The target is a putative restriction endonuclease domain-containing protein from the Terrabacteria group.

Target sequence: MIASLNSDYISPEEYLKAEELSPIKHEYRNGEVYAMAGASNTHVLMAGNLFALLRNHIRGSGCRAYISDTKIDIKTINTYYYPDLAVSCDQRDRQFNNFLRHPCLIIEVLSPTTEAFDRGDKFADYRQLESLREYVLISQNQMRIDCFRRNAEGNWVLYSYSNGDKIYLESIDFRCLVAAVYEDVSFTPNQE

Starting minibinder: REEFSLDDLRREYRRFRERLSTMSGEEREEYEEIFFRIIRRLAKRYFPDGPADFLYLFLALRSQ

Backbone model:
């Protein structure tokens, strides 16, 4: 008899086990699973543009940049997310196969269906990571990049960048033009 | 793509079946049970007014 069919709870261990074999990615939040939608070509292009710049910048620094399939383990709240990009400079993260626990930088490319969550509860969950210094949100429908940066007092300060600006990611001492992230990107101008 | 559809759920279920077909014995039974719970959670989350019975949804998905 399948006694466990009477329990909807999925433990983190069961999630990770199934996720290794799953045909699609799922995010996990304390017993709940969320199917991840496929990324658009625009989304992938923007993440790739920024990854290339970051990877070249951090070469030899001891930091590593991860794209797409690496999870962030937010152990204190029993949660796993897949950011578009993450950077870790902590050697302890080198021991794990498919997640990080100590990223200093997390970057999300916004989509219409995820923007409220990425700006709201997901950011609140990421703030539980003691290692996290910066959280970056990249708009797909205009040249806008928001960087939330944790200051010495532990507060999160917004630095917003638009076309013509250089972004600054203090956590890895990285700078680039906003336009570089949007290289080869075409916009559909129906956003209000 | 914007939202998780019934076709997306069918595709996920079909792909789980394909992975299970490469397994045998206790390993297969363990993963099958976990996969069913994942499918049930997704169905409950994305189709709250649809079939409540996990077995009904499972049978509907098996029909194609």
């Amino acid at each position: 008899m399948i006694a466990s069919l009477n329990s909807d709870y999925i433990s983190p261990e069961e999630y990770l086990k199934a996720e290794e074999l799953s045909p699609i990615k799922h995010e996990y939040r304390n017993g709940e699973v969320y199917a991840m939608a496929g990324a658009s070509n625009t989304h992938v292009l923007m993440a790739g543009n920024l990854f290339a710049l970051l990877r070249n910048h951090i070469r030899g620094s001891g930091c590593r940049a991860y794209i797409s399939d690496t999870k962030i383990d937010i152990k204190t709240i029993n949660t796993y997310y897949y950011p578009d990009l993450a950077v870790s400079c902590d050697q302890r993260d080198r021991q794990f196969n498919n997640f990080l626990r100590h990223p200093c930088l997390i970057i999300e490319v916004l989509s219409p269906t995820t923007e409220a969550f990425d700006r709201g509860d997901k950011f609140a969950d990421y703030r539980q990571l003691e290692s996290l210094r910066e959280y970056v949100l990249i708009s797909q429908n205009q040249m806008r990049i928001d960087c939330f940066r944790r200051n010495a007092e532990g507060n999160w300060v917004l630095y917003s960048y638009s076309n013509g600006d250089k972004i600054y990611l203090e956590s890895i001492d990285f700078r680039c033009l906003v336009a570089a992230v949007y290289e080869d990107v075409s916009f559909t101008p129906n956003q209000e | 793509r914007e939202e998780f559809s019934l076709d997306d759920l069918r595709r996920e279920y079909r792909r789980f079946r394909e992975r299970l077909s490469t397994m045998s014995g206790e390993e297969r039974e363990e993963y099958e049970e976990i996969f069913f719970r994942i499918i049930r959670r997704l169905a409950k989350r994305y189709f709250p007014d649809g079939p409540a019975d996990f077995l009904y949804l499972f049978l509907a998905l098996r029909s194609q």

All structures and changes in binding described here are computed predictions, not experimental observations.

Problem: In the starting binder, our first reference, F16 on helix 1 rests on target S22 and P23. On helix 2, L42 lies against target H26 and V33, and Y46 hydrogen-bonds to the backbone of target A35. What do F16Q, L42Y and Y46W do together?

Solution: Predicted affinity falls sharply, and the mutant cannot be placed reliably on the target. Larger rings at 42 and 46 may crowd the target's strands, but any of the substitutions could be responsible.

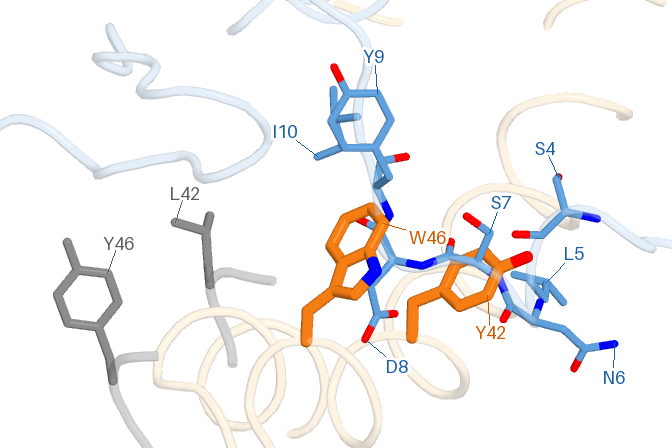
L42Y and Y46W are overlaid on the reference pose near target L5, D8 and I10, with old side chains gray, new ones orange and target residues blue. Dashes in these pictures mark polar contacts in a single prediction; the text counts only contacts that most of the models share.

Problem: Binder R37 forms a salt bridge with target E14 and a hydrogen bond to the backbone of target Y9, while Y46 leans on target A35. How does a mutant with R37Q and Y46E fare?

Solution: Predicted binding is greatly reduced, with no dependable pose. Glutamine lacks the charge to pair with E14, and glutamate has no ring to cover A35; either loss could matter.

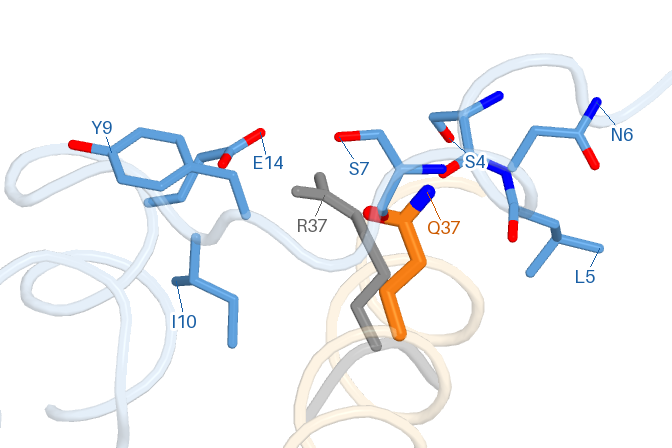
R37Q is overlaid on the reference pose beside target Y9 and E14.

Problem: Binder R15 touches target P23, R37 pairs with target E14, and R45 engages target E32, Y34 and the V33 backbone. What follows from R15I, R37Y and R45I?

Solution: The predicted effect is strongly negative. The new contacts are uncertain, but these uncharged side chains cannot make salt bridges to the target's glutamates.

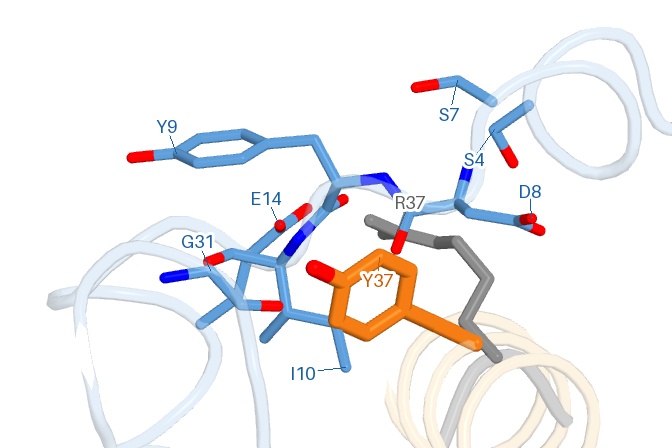
R37Y is superimposed on the reference pose near target D8, Y9 and E14.

Problem: Binder E12 lies on target P23 and I24 and hydrogen-bonds to H26. Binder Y31 covers target K17 and L21, and E33 has no lasting partner. What about E12Q, Y31L and E33Q?

Solution: Predicted binding is essentially unchanged, and the reference stays. Q12 keeps the same contacts, suggesting that they need no charge. L31 still touches K17 but lets go of L21.

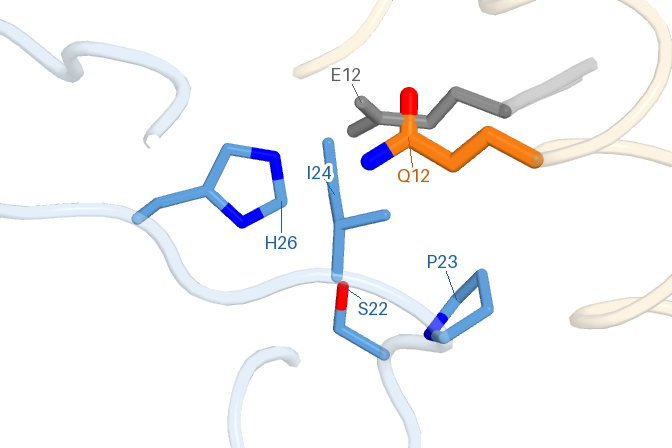
E12Q appears with target P23, I24 and H26.

Problem: Binder E33 makes no steady contact, whereas Y46 both touches and hydrogen-bonds to target A35. Do E33S and Y46F make a difference?

Solution: Predicted affinity falls, and the pose becomes uncertain. Phenylalanine keeps the ring but lacks the hydroxyl, so the bond to the A35 backbone is the likelier loss, though E33S may contribute.

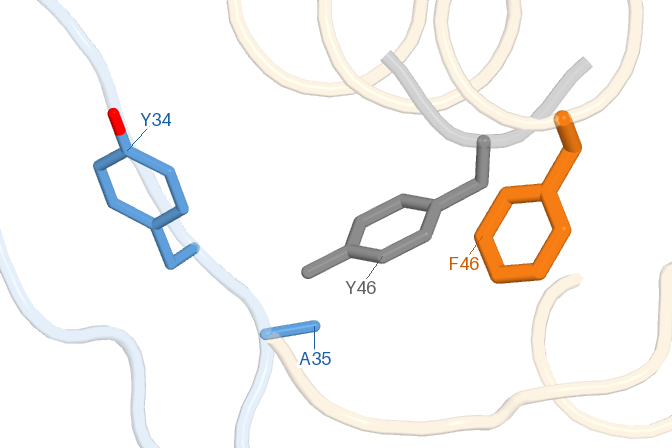
Y46F is shown beside target Y34 and A35.

Problem: Binder R19 rests on target L21 and bonds to its backbone, and L42 sits against target H26 and V33. What happens with R19L and L42F?

Solution: There is a large fall in predicted affinity, and no trustworthy placement. Leucine cannot supply arginine's hydrogen bond, and phenylalanine may fit poorly in the space at 42.

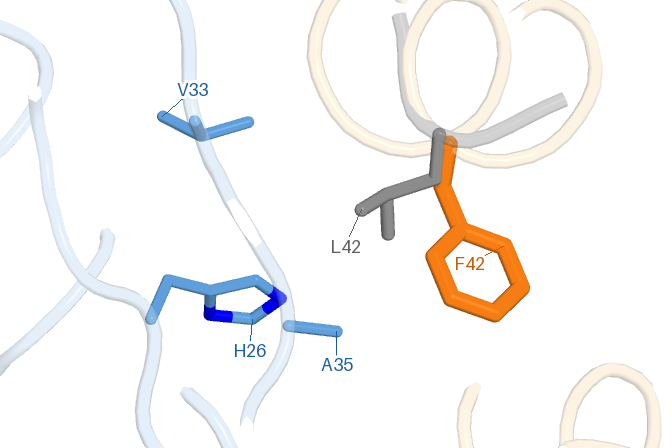
L42F is shown with target H26, V33 and A35.

Problem: Binder I34 presses against target E14, the salt-bridge partner of R37. How do I34Y and R37N change things?

Solution: Predicted binding is much reduced. No clear pose emerges, but E14 presumably loses its countercharge while gaining a bulky neighbour.

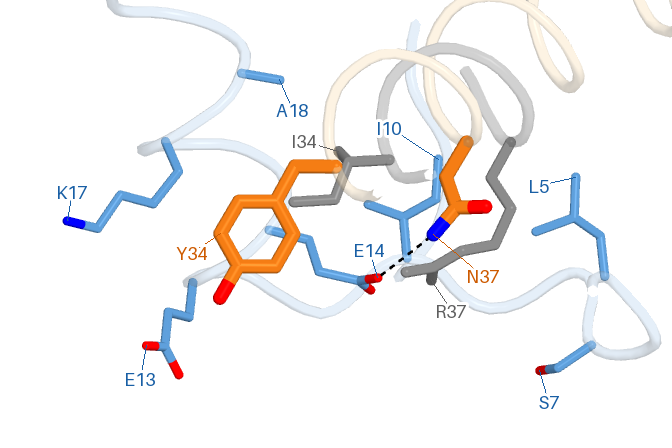
I34Y and R37N appear near target I10, E14 and K17.

Problem: Binder R1, in the terminal loop, only brushes target A37 and G38, while R37 holds target Y9 and E14. What do R1F and R37E bring?

Solution: The predicted effect is heavily negative, leaving the binder's position unresolved. An acid at 37 would probably repel E14; the role of F1 cannot be separated out.

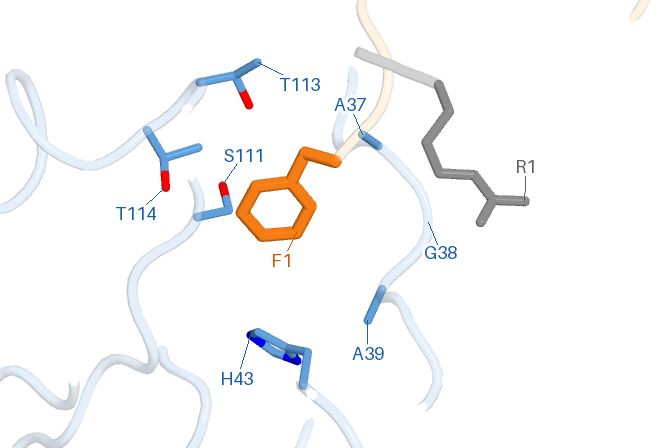
R1F is overlaid on the reference pose near target A37, G38 and T113.

Problem: Binder E30 pairs with target K17. Binder R41 pairs with target E32 and lies across D8 and I10. What if E30R and R41D reverse both charges?

Solution: Predicted affinity drops steeply, with no reliable complex. In the reference pose each new residue would face a like charge, making repulsion a plausible cause.

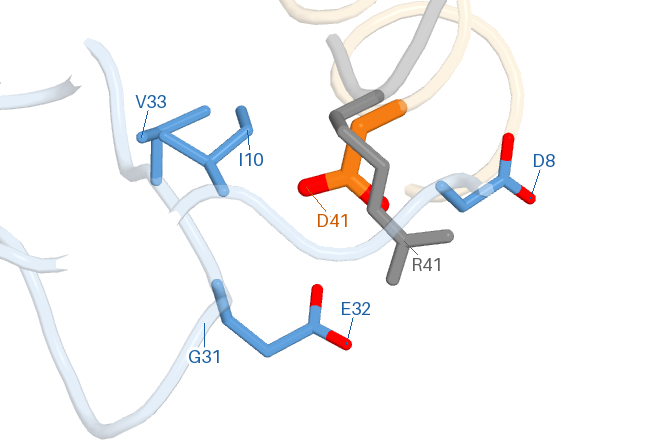
R41D is superimposed on the reference pose near target D8, I10 and E32.

Problem: Binder I38 rests on target I10, next to where R37 meets target Y9 and E14. How do R37N and I38Y fare?

Solution: Predicted binding is severely reduced, and the contacts cannot be assigned. Every mutant so far lacking the positive charge at 37 does similarly, so this says little about a ring at 38.

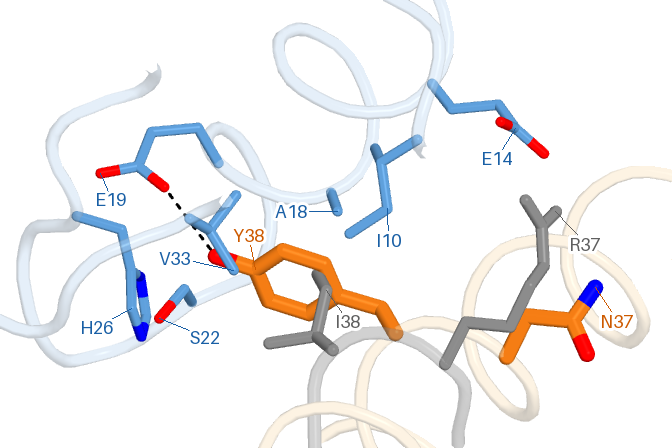
I38Y and R37N are drawn with target I10, E14, A18 and H26.

Problem: Binder R37 and R45 form salt bridges with target E14 and E32, respectively, and both bond to the target's backbone. What comes of R37L and R45W?

Solution: Predicted affinity falls a long way, without a settled pose. Hydrophobic bulk seems a poor replacement for these polar links.

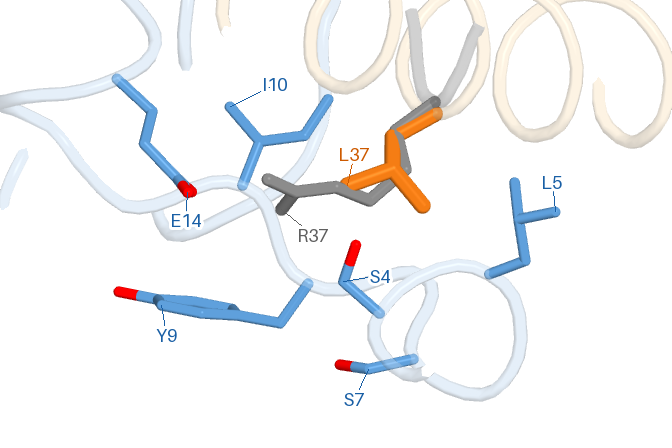
R37L is overlaid on the reference pose beside target Y9, I10 and E14.

Problem: Binder R1 grazes target A37 and G38, R37 engages target Y9 and E14, and K44 pairs with target D8. What do R1H, R37K and K44R do?

Solution: Predicted affinity rises sharply, and this mutant becomes the reference. K37 keeps the Y9 hydrogen bond and E14 salt bridge while also settling against target D8 and I10. R44 retains the D8 salt bridge, and binder R40 now packs against D8 too. H1 skims a wider patch, still loosely. Lysine may fit more snugly while preserving the charge, but the credit belongs to the three substitutions as a set.

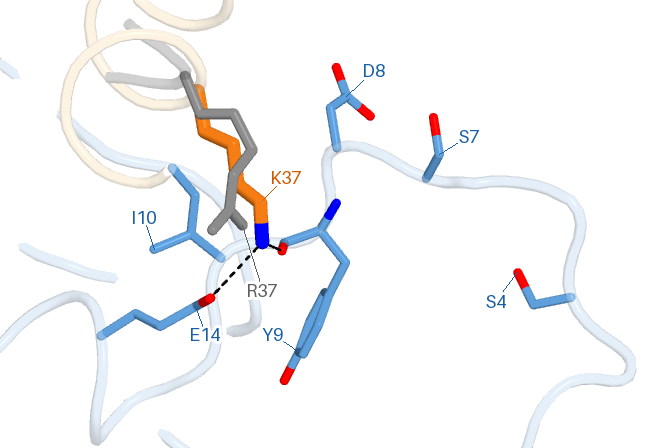
R37K is shown with target D8, Y9, I10 and E14.

Problem: In the new reference, binder E12 touches target I24 and bonds to H26, while I38 only just reaches target I10, A18, H26 and V33. What is the effect of E12N and I38F?

Solution: Predicted binding is reduced. F38 packs against target I10, Y15, A18, H26 and V33, but N12 shifts to target S22 and P23. Binder F16 trades target S22 for L21, and F35 leaves target A18. Asparagine may be too short for the H26 bond that glutamate and glutamine both make, offsetting the ring's added packing.

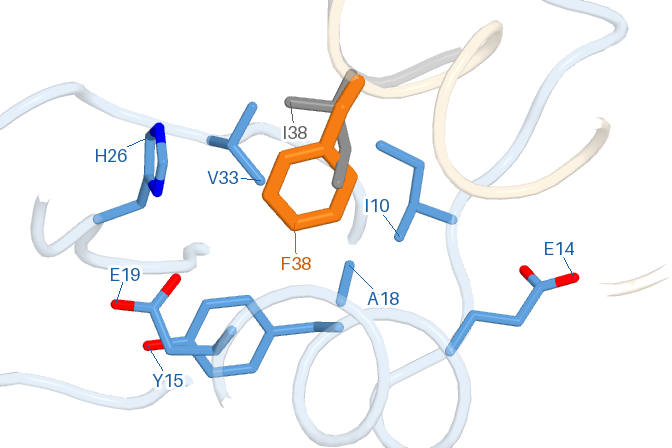
I38F appears among target I10, Y15, A18, H26 and V33.

Problem: Binder H1 lightly touches the target around A37 and T113, and L42 lies on target H26 and V33. Where do H1Q and L42T lead?

Solution: The predicted effect is strongly negative, with no convincing pose. Since H1 contributes little contact, the likelier cause is threonine, smaller and more polar than leucine.

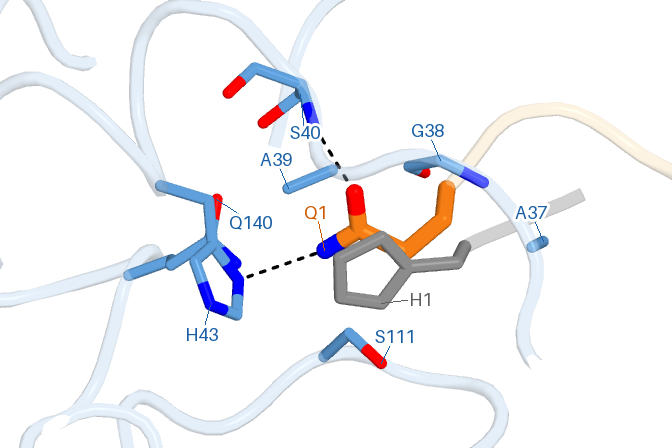
H1Q is shown near target A37, G38, A39 and S111.

Problem: Binder E2 brushes target A37, and F35 rests on target A18. How does the design respond to E2K and F35Y?

Solution: Predicted affinity falls. K2 only grazes target A37 and T113, and Y35 has no stable contact. Binder F16 also loses its packing on target S22 and P23, as does R40 on target D8. A hydroxyl may be unwelcome beside nonpolar A18, though K2 could share the blame.

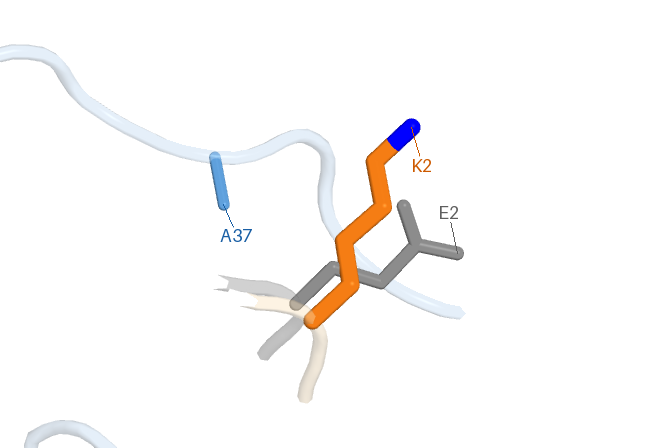
E2K is drawn beside target A37.

Problem: Binder K37 contacts target D8, Y9, I10 and E14, and R40 pairs with D8. Binder R41 pairs with target E32, touches I10 and bonds to the D8 backbone. What about K37A, R40H and R41S?

Solution: Predicted binding is greatly reduced. The new residues make only glancing contacts, and binder R19 loses its bond to target L21. These shorter side chains probably lack both the reach and the charge for this acidic patch.

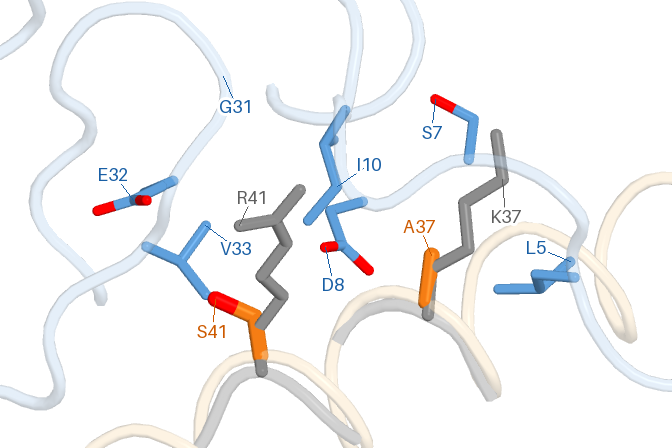
R41S and K37A appear with target D8, I10, E32 and V33.

Problem: Binder I38 sits loosely by target I10, A18, H26 and V33, while R41 spans target D8, I10 and E32. What results from I38F and R41Q?

Solution: Predicted binding is improved, and both substitutions are kept. F38 again packs against target I10, Y15, A18, H26 and V33. Q41 gives up the E32 salt bridge but hydrogen-bonds to the backbones of target D8, G31 and V33, while touching I10, E32 and V33. Binder R19 loses its bond to target L21. Fuller packing and backbone bonding plausibly outweigh the losses, though neither substitution is tested alone.

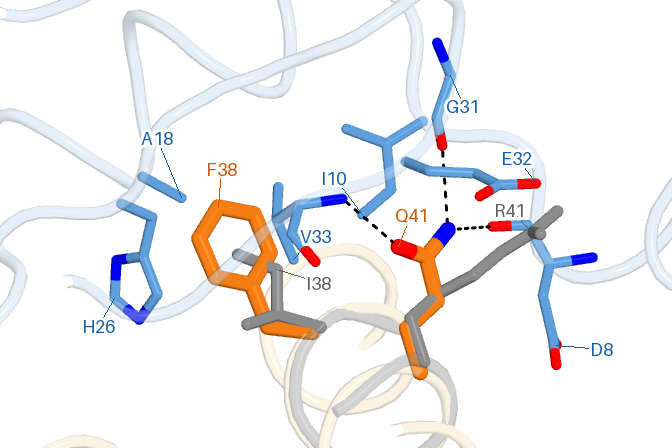
R41Q and I38F are shown with target D8, I10, H26, G31 and V33.

The best design carries R1H, R37K, I38F, R41Q and K44R, and its predicted affinity is far above that of the start, with a confidently modelled interface.

Final sequence: HEEFSLDDLRREYRRFRERLSTMSGEEREEYEEIFFKFIRQLARRYFPDGPADFLYLFLALRSQ

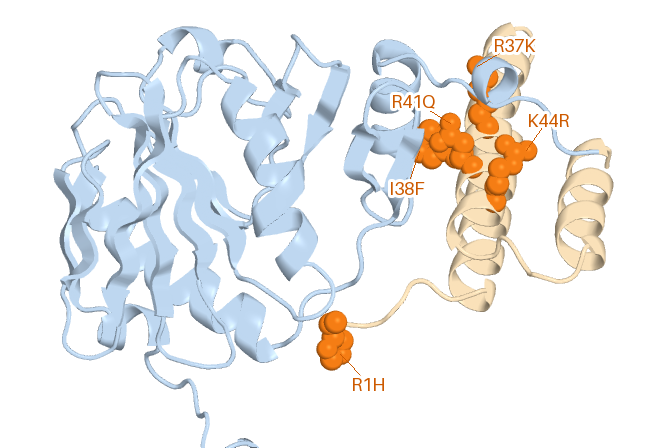
The final complex shows the target in pale blue, the binder in pale orange and the substituted side chains as orange spheres.

The predictions favor a binder whose helix 2 carries most of the interface. It offers positive charges to the target's acids: lysine at 37 for E14, arginines at 40 and 44 for D8, and arginine at 45 for E32. Binder position 41 can be neutral if, like glutamine, it reaches and bonds to the target's backbone. Nonpolar F35, F38 and L42 cover the target surface around I10, A18 and V33, and Y46 bonds to target A35. On helix 1, glutamate or glutamine at 12 reaches target H26, while F16 and R19 rest on target S22 and L21.

Because the substitutions come in groups, the warnings are inferences. The predictions argue against removing the positive charge at 37 or 45, facing target charges with like charges, shortening 12 to asparagine or 41 to serine, adding a hydroxyl at 35, and replacing L42 or Y46.